A nanobody against holo-[acyl-carrier-protein] synthase

The surface that this nanobody covered was a mostly helical patch near the N-terminus of its target, the holo-[acyl-carrier-protein] synthase of a Clostridiaceae bacterium. Short helices and their connecting loops presented prolines and a methionine among charged and polar side chains. Every structure and binding outcome you will meet here came from a predictive model, and none was measured.

The target sequence: MAVYSGIDTIRVSRIDALYKRRGPEFLSRIYTPEEMRYCQSKAKGMMESLAARFAAKEAVSKALGTGIWQRGVRFTDIEIVMEQDGRPTVSLSRGAHQVFLELGGHSISVSMTHDGDMAMAVCVIEYLASDKDGGLF

The starting nanobody: EVQLVESGGGLVQAGGSLRLSCVASGINLKNRLTAWYRQPPGNERDWVATIVREITTYADSVKGRFTVSRDNAKNTLYLQMNSLEPEDTATYYCWDTKSKIWGQGTLVTVSS

Here is the predicted structure of the unmutated complex.
């Protein structure tokens, strides 16, 4: 078993400027419809929430060992889903999910925060041994 | 199928007002993130305003002059445009985040 992590930061003001210049249509290339609906429905903290999710997607891609736009990993393949208790979880789809499975991914967790103009996220992935080595039975 | 139909465009004198409508079918606009965009002649589409639930956001160029709203009973999105200027001349579109569908557009021409 191995553990791998990724971390990323981004300025909230960068996300704010992008939103003000391009609006939600452009951001829909980065964020899923549900992520946008969640963040945009907040009376306060919309840009911080968007920035934190951007950092989270980058952190996940680093923990996968790919980065964004490699091996089929796209921003919208990595969705941050809020649980009822407010805890963020990660839902992987398409290329990101495929890379996770190919590497023997067992569990994935993410944490996000923001303070002032900084948003930060960390991702931890737990990997198990490959089935190719254990498939004798 | 999802469809968005804009209406209410036309010719208006500078300083005038117009209200645009966007009637939706195939989706329920309640709780949807929807937006108004505009495309000036020969230019790219520019973001104008966004609404989700009761939260609205506006591009700096229209803030204080334009108001986006939604009538859930009529499943219709509105854009109230006041104090119109010649640079507001554009084709106006509504857009839905989830379906990624655009309307056909309605033309607004502001004369000096």
């Amino acid at each position: 078993m191995a553990v791998y992590s990724g971390i990323d930061t981004i300025r909230v003001s960068r996300i704010d400027a992008l939103y003000k210049r391009r609006g939600p249509e452009f951001l829909s290339r980065i964020y899923t419809p549900e992520e946008m609906r969640y963040c945009q429905s907040k009376a306060k903290g919309m840009m911080e929430s968007l920035a934190a999710r951007f950092a989270a997607k980058e952190a996940v891609s680093k923990a996968l060992g790919t980065g964004i736009w490699q091996r089929g990993v796209r921003f919208t393949d990595i969705e941050i889903v809020m649980e009822q208790d407010g805890r963020p979880t990660v839902s992987l789809s398409r290329g990101a999910h495929q890379v996770f499975l190919e590497l023997g991914g067992h569990s994935i967790s993410v944490s996000m925060t923001h303070d002032g103009d900084m948003a930060m996220a960390v991702c931890v992935i737990e990997y198990l041994a490959s089935d190719k080595d254990g498939g004798l039975f | 199928e999802v469809q968005l139909v804009e209406s209410g465009g036309g010719l208006v004198q500078a300083g005038g007002s117009l209200r645009l409508s966007c009637v939706a079918s195939g989706i329920n606009l309640k709780n949807r993130l929807t937006a108004w965009y505009r495309q000036p002649p020969g230019n790219e589409r520019d973001w104008v305003a966004t609404i989700v639930r009761e939260i609205t956001t506006y591009a700096d160029s229209v803030k204080g002059r334009f108001t986006v709203s939604r009538d859930n009973a009529k499943n219709t999105l509105y854009l109230q445009m006041n104090s119109l200027e010649p640079e507001d001349t554009a084709t106006y579109y509504c857009w839905d985040t989830k379906s990624k569908i655009w309307g056909q557009g309605t033309l607004v021409t502001v004369s000096s």

Residues were numbered sequentially along each chain, without an antibody numbering scheme. At the start, the binder's framework residues Y37, W47 and W102 lay along the target's Y19 to E25 stretch. CDR1 touched the target's P24, M36 and Q40, CDR2 reached Y19 and Q40 to A43, and CDR3 spanned P24 to M36. Each trial edited the best design so far, which I will call the template, and was compared with it. Edits always refer to the binder.

The first trial was L33I, in CDR1, and predicted binding became much weaker. The leucine had rested against the target's P24, M36 and Q40, whereas with isoleucine the model could not place the binder reliably. Isoleucine is the same size but branches closer to the backbone, which may have fitted poorly in this particular design. The template stayed as it was.

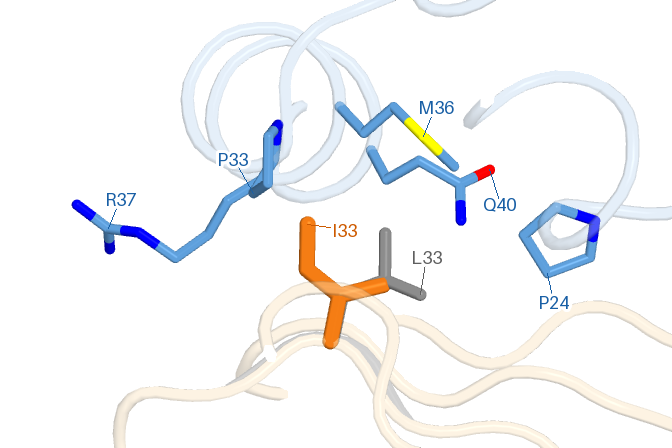
L33I, with the variant laid onto the earlier design's pose, near target P24, P33, M36, R37 and Q40; the old side chain is gray, the new one orange and the target's residues blue. Only one of the repeated predictions is pictured each time, with dashes for its possible hydrogen bonds; the text goes by what most predictions agree on, which may be fewer bonds.

Next came T50F, in CDR2, which made the nanobody far less likely to bind, by the model. The threonine had hydrogen-bonded to the target's Y19 and leaned on P24. No dependable binding arrangement emerged for phenylalanine. Its ring is much larger and has no hydroxyl, so crowding and the missing polar group were both plausible causes. Threonine was kept.

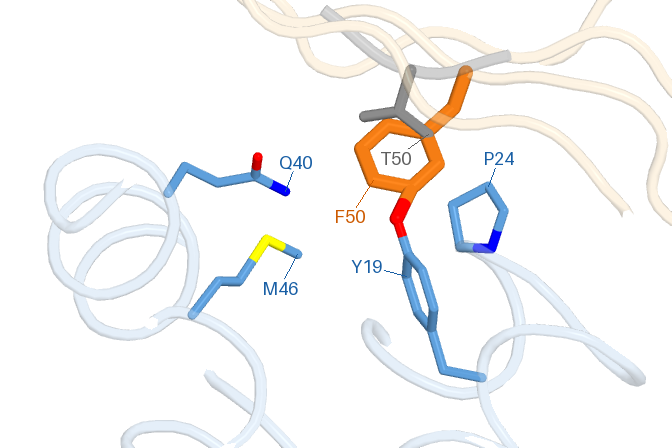
T50F, with target Y19, P24, Q40 and M46.

With K98E, in CDR3, predicted binding was stronger. Lysine had touched the target's P33. Glutamate kept that contact and added a salt bridge to the target's R37, while the binder's R53 no longer sat close to that same arginine. Placing a negative charge beside a positive one probably explained the gain, and this design became the template.

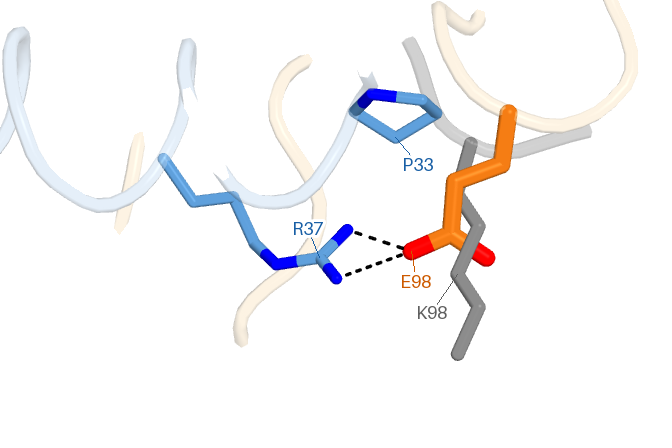
K98E, with target P33 and R37.

The edit R53F, in CDR2, left predicted binding about the same. In the template, the arginine hydrogen-bonded to the target's S41. Phenylalanine lay against that serine instead, and the binder's Y37 picked up contact with the target's P24. Trading a polar contact for a nonpolar one here apparently mattered little, and the edit was not carried forward.

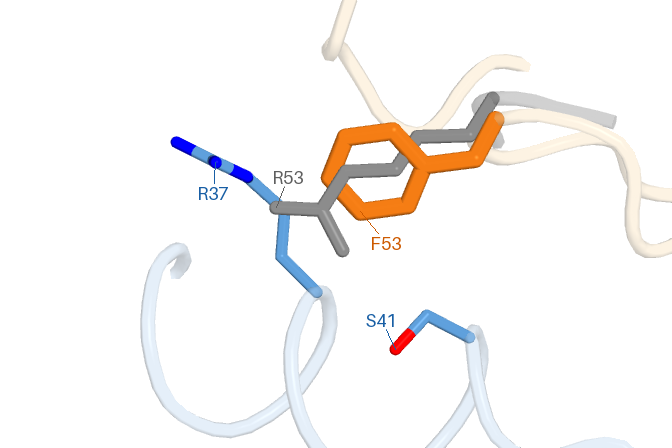
R53F, with target R37 and S41.

For W95V, in CDR3, the model found no real change in the likelihood of binding. Tryptophan had spread over the target's P24, E25 and S28, while valine only grazed E25. The binder's T57 also lost its hydrogen bond to the target's Y19, but the binder's T97 gained contact with P24. Perhaps that compensated, or perhaps the large ring contributed less than its footprint suggested. The template kept its tryptophan.

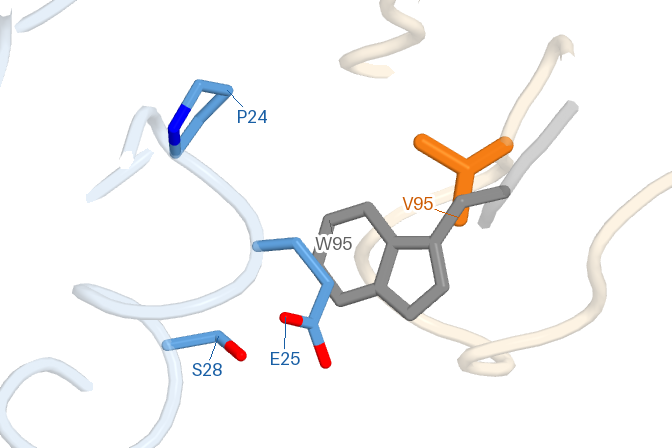
W95V, with target P24, E25 and S28.

Then E98F was tried, and predicted binding was weaker. Phenylalanine lay against the target's P33 and R37, but it could not make the glutamate's salt bridge, and the binder's T50 slipped off P24. Since both lysine and phenylalanine had done worse than glutamate, the negative charge seemed to be what this position needed. E98 stayed.

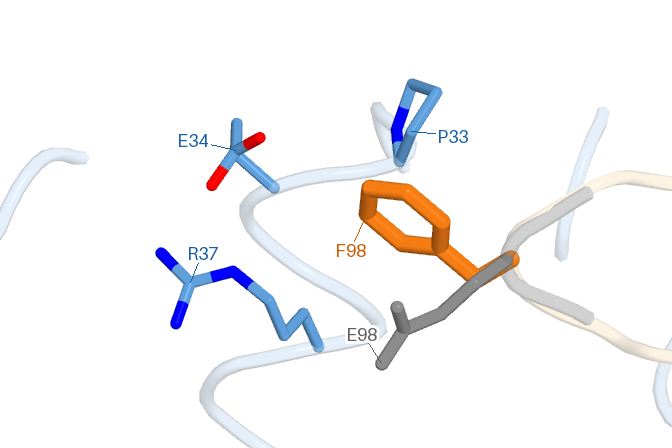
E98F, with the old binder laid onto the new pose, near target P33, E34 and R37.

The following trial combined N31E in CDR1, I55N in CDR2 and W95R in CDR3, and the design was much less likely to bind, by the model. Yet each new residue found a partner. The binder's E31 made a backbone hydrogen bond to the target's R37, which the asparagine had only brushed. N55 exchanged the isoleucine's contact with S41 for hydrogen bonds to the target backbone at Q40 and K42. R95 gave up the tryptophan's broad contact for a salt bridge with E25.

Elsewhere, the binder's T97 gained contact with M36, but its Y37 lost a hydrogen bond to the backbone of R22, and its W102 left E25. New polar contacts must pay for the water they displace, and these may not have covered the framework's losses. No single edit could be blamed, and none was kept.

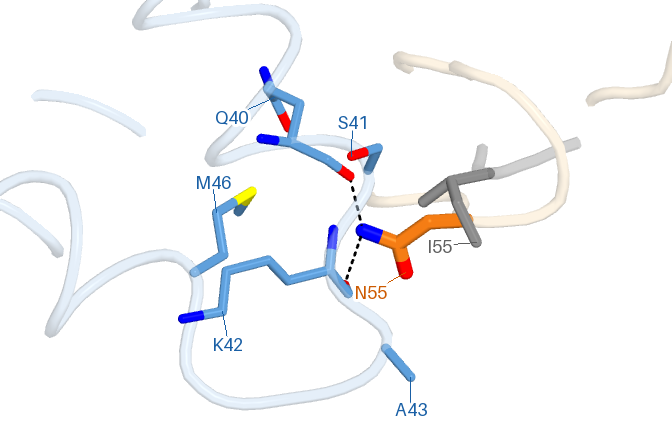
I55N, with target Q40, S41, K42, A43 and M46.

When T50Y, W95H and T97D were made together, predicted binding fell sharply. In the template, T50 touched the target's P24, W95 covered P24, E25 and S28, and T97 had only glancing contact with S28 and M36. The variant had no trustworthy placement, so its new contacts could not be read. An aromatic ring at binder position 50 was a suspect, given T50F, but the other edits could also have contributed. The template was unchanged.

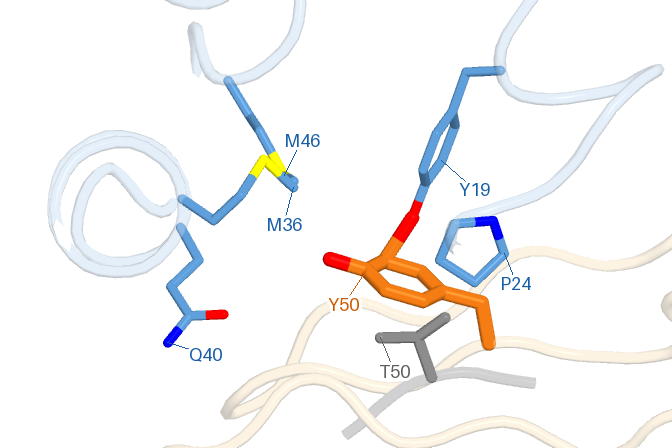
T50Y, with target Y19, P24, M36, Q40 and M46.

R53G made no appreciable difference to predicted binding. The arginine's hydrogen bond to the target's S41 disappeared, and glycine made no lasting contact, although the binder's T50 now touched Q40. With both a large ring and no side chain tolerated, position 53 appeared to bear little of the load. Arginine remained.

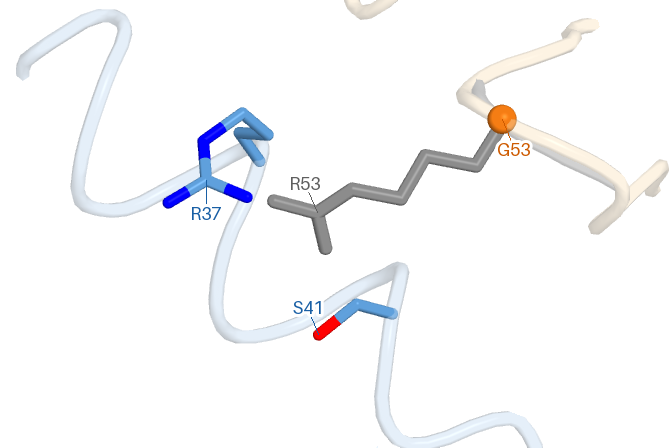
R53G, with target R37 and S41.

After V52A, also in CDR2, the nanobody was about as likely to bind as before, by the model. Valine and alanine both rested on the target's Q40, suggesting that a methyl group was enough for this contact. The edit was not adopted.

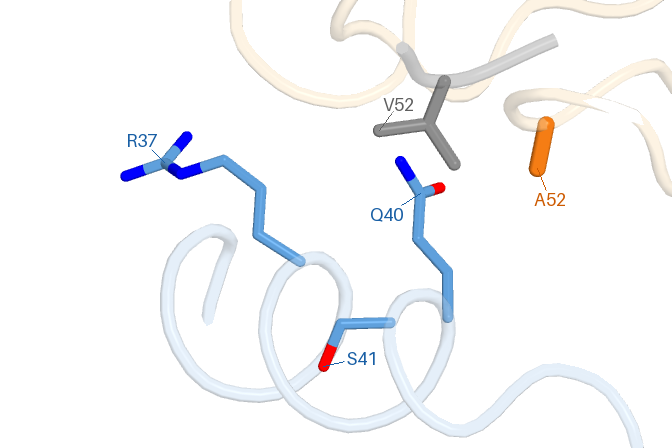
V52A, with target R37, Q40 and S41.

The next edit was T97Y, in CDR3, and it strengthened predicted binding. Threonine had hardly reached the target's S28 and M36. Tyrosine settled among P24, S28, P33 and M36, and hydrogen-bonded to the target backbone at L27 and Y31, though the binder's T50 lost touch with P24. Think of what tyrosine offers such a site: a flat ring that suits proline and methionine surfaces, and a hydroxyl at its tip for backbone groups beyond them. That pairing probably produced the gain, and the design became the template.

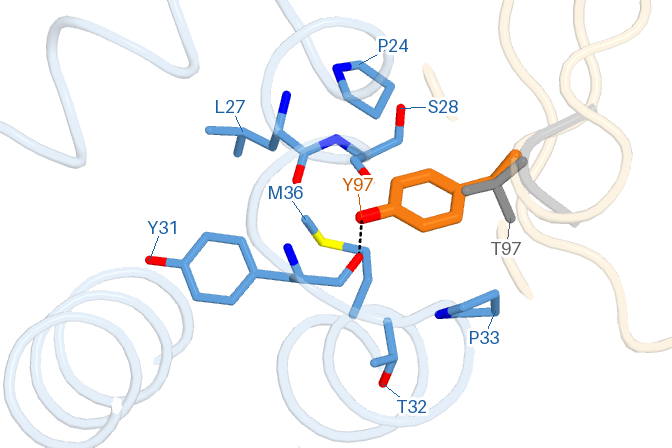
T97Y, with target P24, L27, S28, Y31, T32, P33 and M36.

N31G, L33I and I55K then went in together, and by the model the nanobody became more likely to bind. Glycine kept the backbone hydrogen bond to the target's R37 that the asparagine made in this template. The binder's residue 33 moved from the target's P24, M36 and Q40 to its P33, M36 and R37. K55 merely skimmed Q40 and A43, where isoleucine had lain against S41. The binder's T50 also regained P24, and its V52 reached R37.

Notice that L33I, so damaging alone in the starting design, was now part of an improvement. The flexible glycine may have let CDR1 accommodate it, or E98 and Y97 may have held the binder in place. The trial could not separate these possibilities or credit any one edit. All three were carried into the new template.

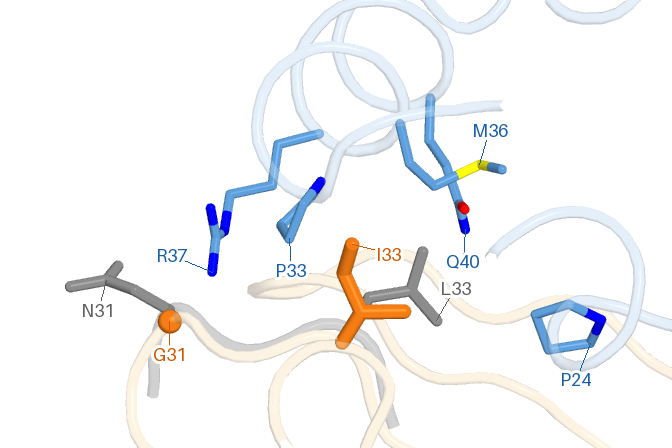
L33I and N31G, with target P24, P33, M36, R37 and Q40.

V52A was tried on this template too, and predicted binding held level. Valine now touched the target's R37 as well as Q40, and alanine kept only Q40. The extra contact with the arginine seemed dispensable, but with nothing gained, valine stayed.

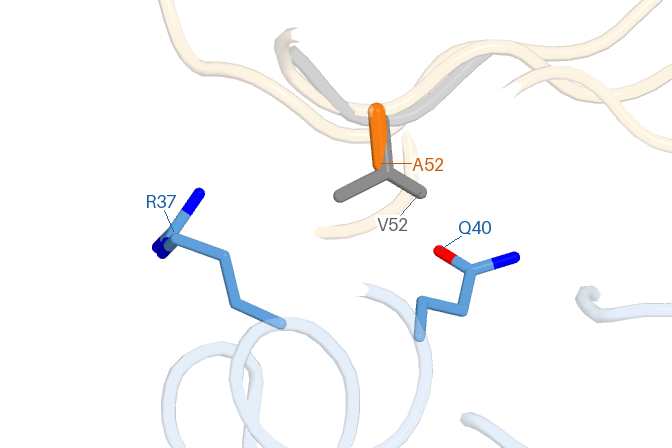
V52A, with target R37 and Q40.

Y97L gave much weaker predicted binding. Of the tyrosine's partners on the target, leucine kept only M36, and the hydrogen bonds to L27 and Y31 were gone. The binder's W47 gained contact with R22, but its G31 lost the bond to the target's R37, its I33 left the target's P33, and its Y37 left P24. A hydrophobic side chain alone was apparently not enough, and the edit was dropped.

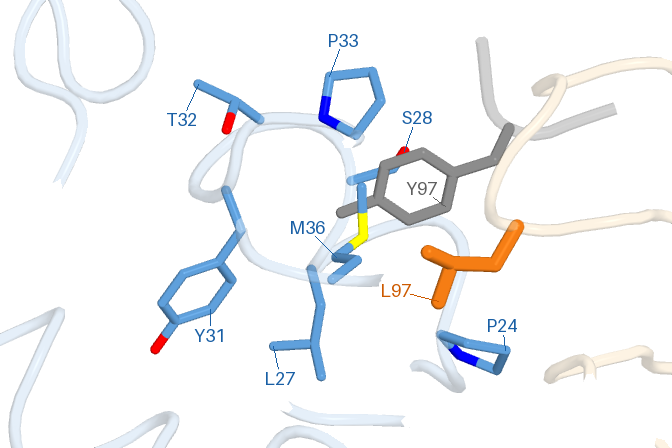
Y97L, with target P24, L27, S28, Y31, T32, P33 and M36.

By the model, Y97S left the nanobody far less likely to bind. Serine made no persistent contact with the target, and the binder's G31, I33 and Y37 suffered the same losses as with leucine. Serine has a hydroxyl, but presumably held it too close to its own backbone to reach the tyrosine's partners. It was not kept.

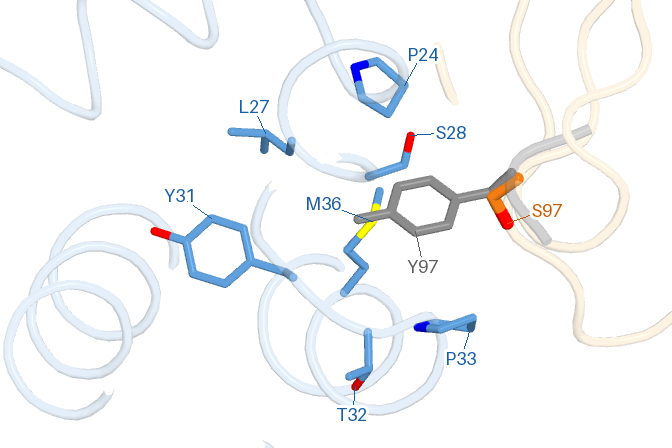
Y97S, with target P24, L27, S28, Y31, T32, P33 and M36.

With Y97H, predicted binding dropped steeply. Histidine still lay against the target's S28 and P33, but it missed P24, M36 and the backbone hydrogen bonds, and the binder's Y37 lost P24. Its ring is aromatic and polar, yet was probably too short to span the site. The template kept its tyrosine.

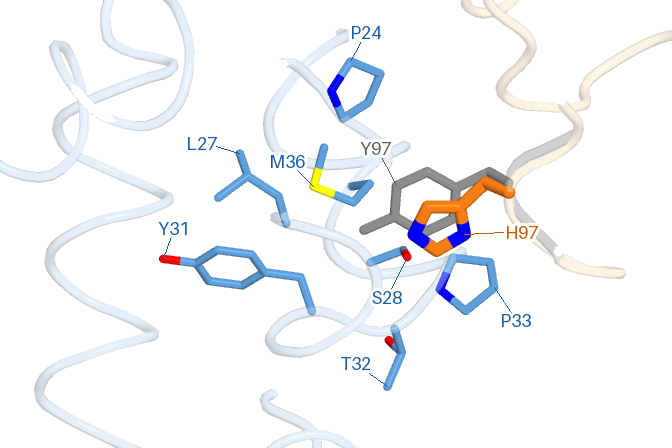
Y97H, with target P24, L27, S28, Y31, T32, P33 and M36.

Y97P weakened predicted binding greatly. Proline touched only the target's M36, the binder's I33 lost the target's P33, and the binder's K100 lost a hydrogen bond to the backbone of S28. Proline lacks the tyrosine's reach and hydroxyl, and it may also have constrained the loop. This edit was discarded as well.

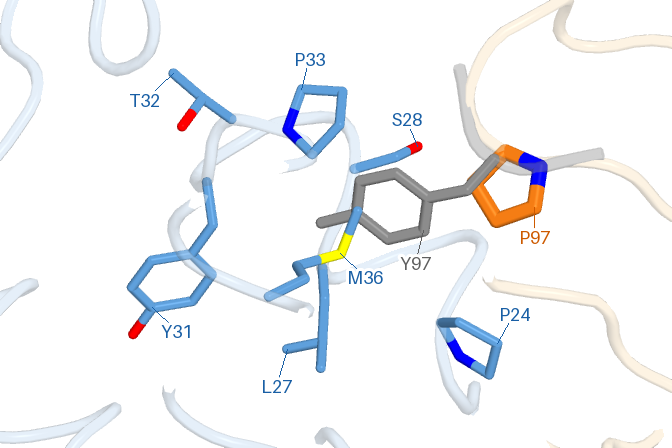
Y97P, with target P24, L27, S28, Y31, T32, P33 and M36.

The best design overall therefore carried N31G, L33I, I55K, T97Y and K98E. Its predicted binding was far stronger than that of the starting nanobody, and the model was confident about its interface.

The final sequence: EVQLVESGGGLVQAGGSLRLSCVASGINLKGRITAWYRQPPGNERDWVATIVREKTTYADSVKGRFTVSRDNAKNTLYLQMNSLEPEDTATYYCWDYESKIWGQGTLVTVSS

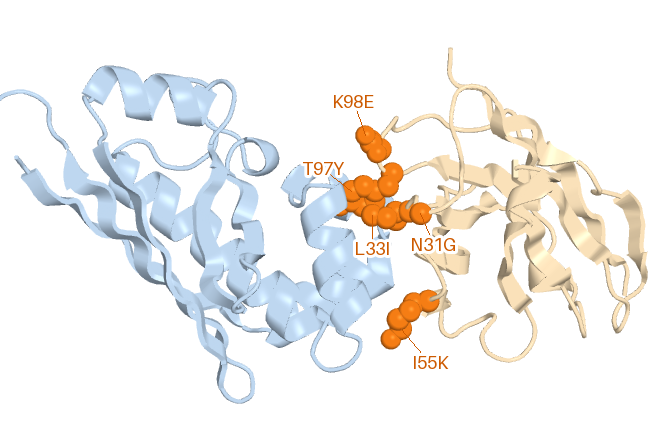
The whole final complex, with the target in pale blue, the binder in pale orange and the side chains that differ from the start as orange spheres.

So what did this target want from a binder? The predictions favored, most clearly, a tyrosine at binder position 97, with its ring among the target's P24, S28, P33 and M36 and hydrogen bonds to the backbone of L27 and Y31. Beside it they favored a glutamate at position 98, paired with the target's R37. In CDR1, G31 and I33 met the target's P33 to R37 stretch, though they were favored only as a set with K55. The binder's Y37, W47, T57 and W102 covered the target's Y19 to E25 stretch, but were never edited, so their needs remained untested.

Binder positions 52 and 53 tolerated the changes tried, and position 95 accepted valine, although arginine and histidine there appeared only in combinations that fared badly. The predictions argued against replacing the small threonine at position 50 with an aromatic ring, giving up the negative charge at 98, or putting a shorter side chain in place of the tyrosine at 97.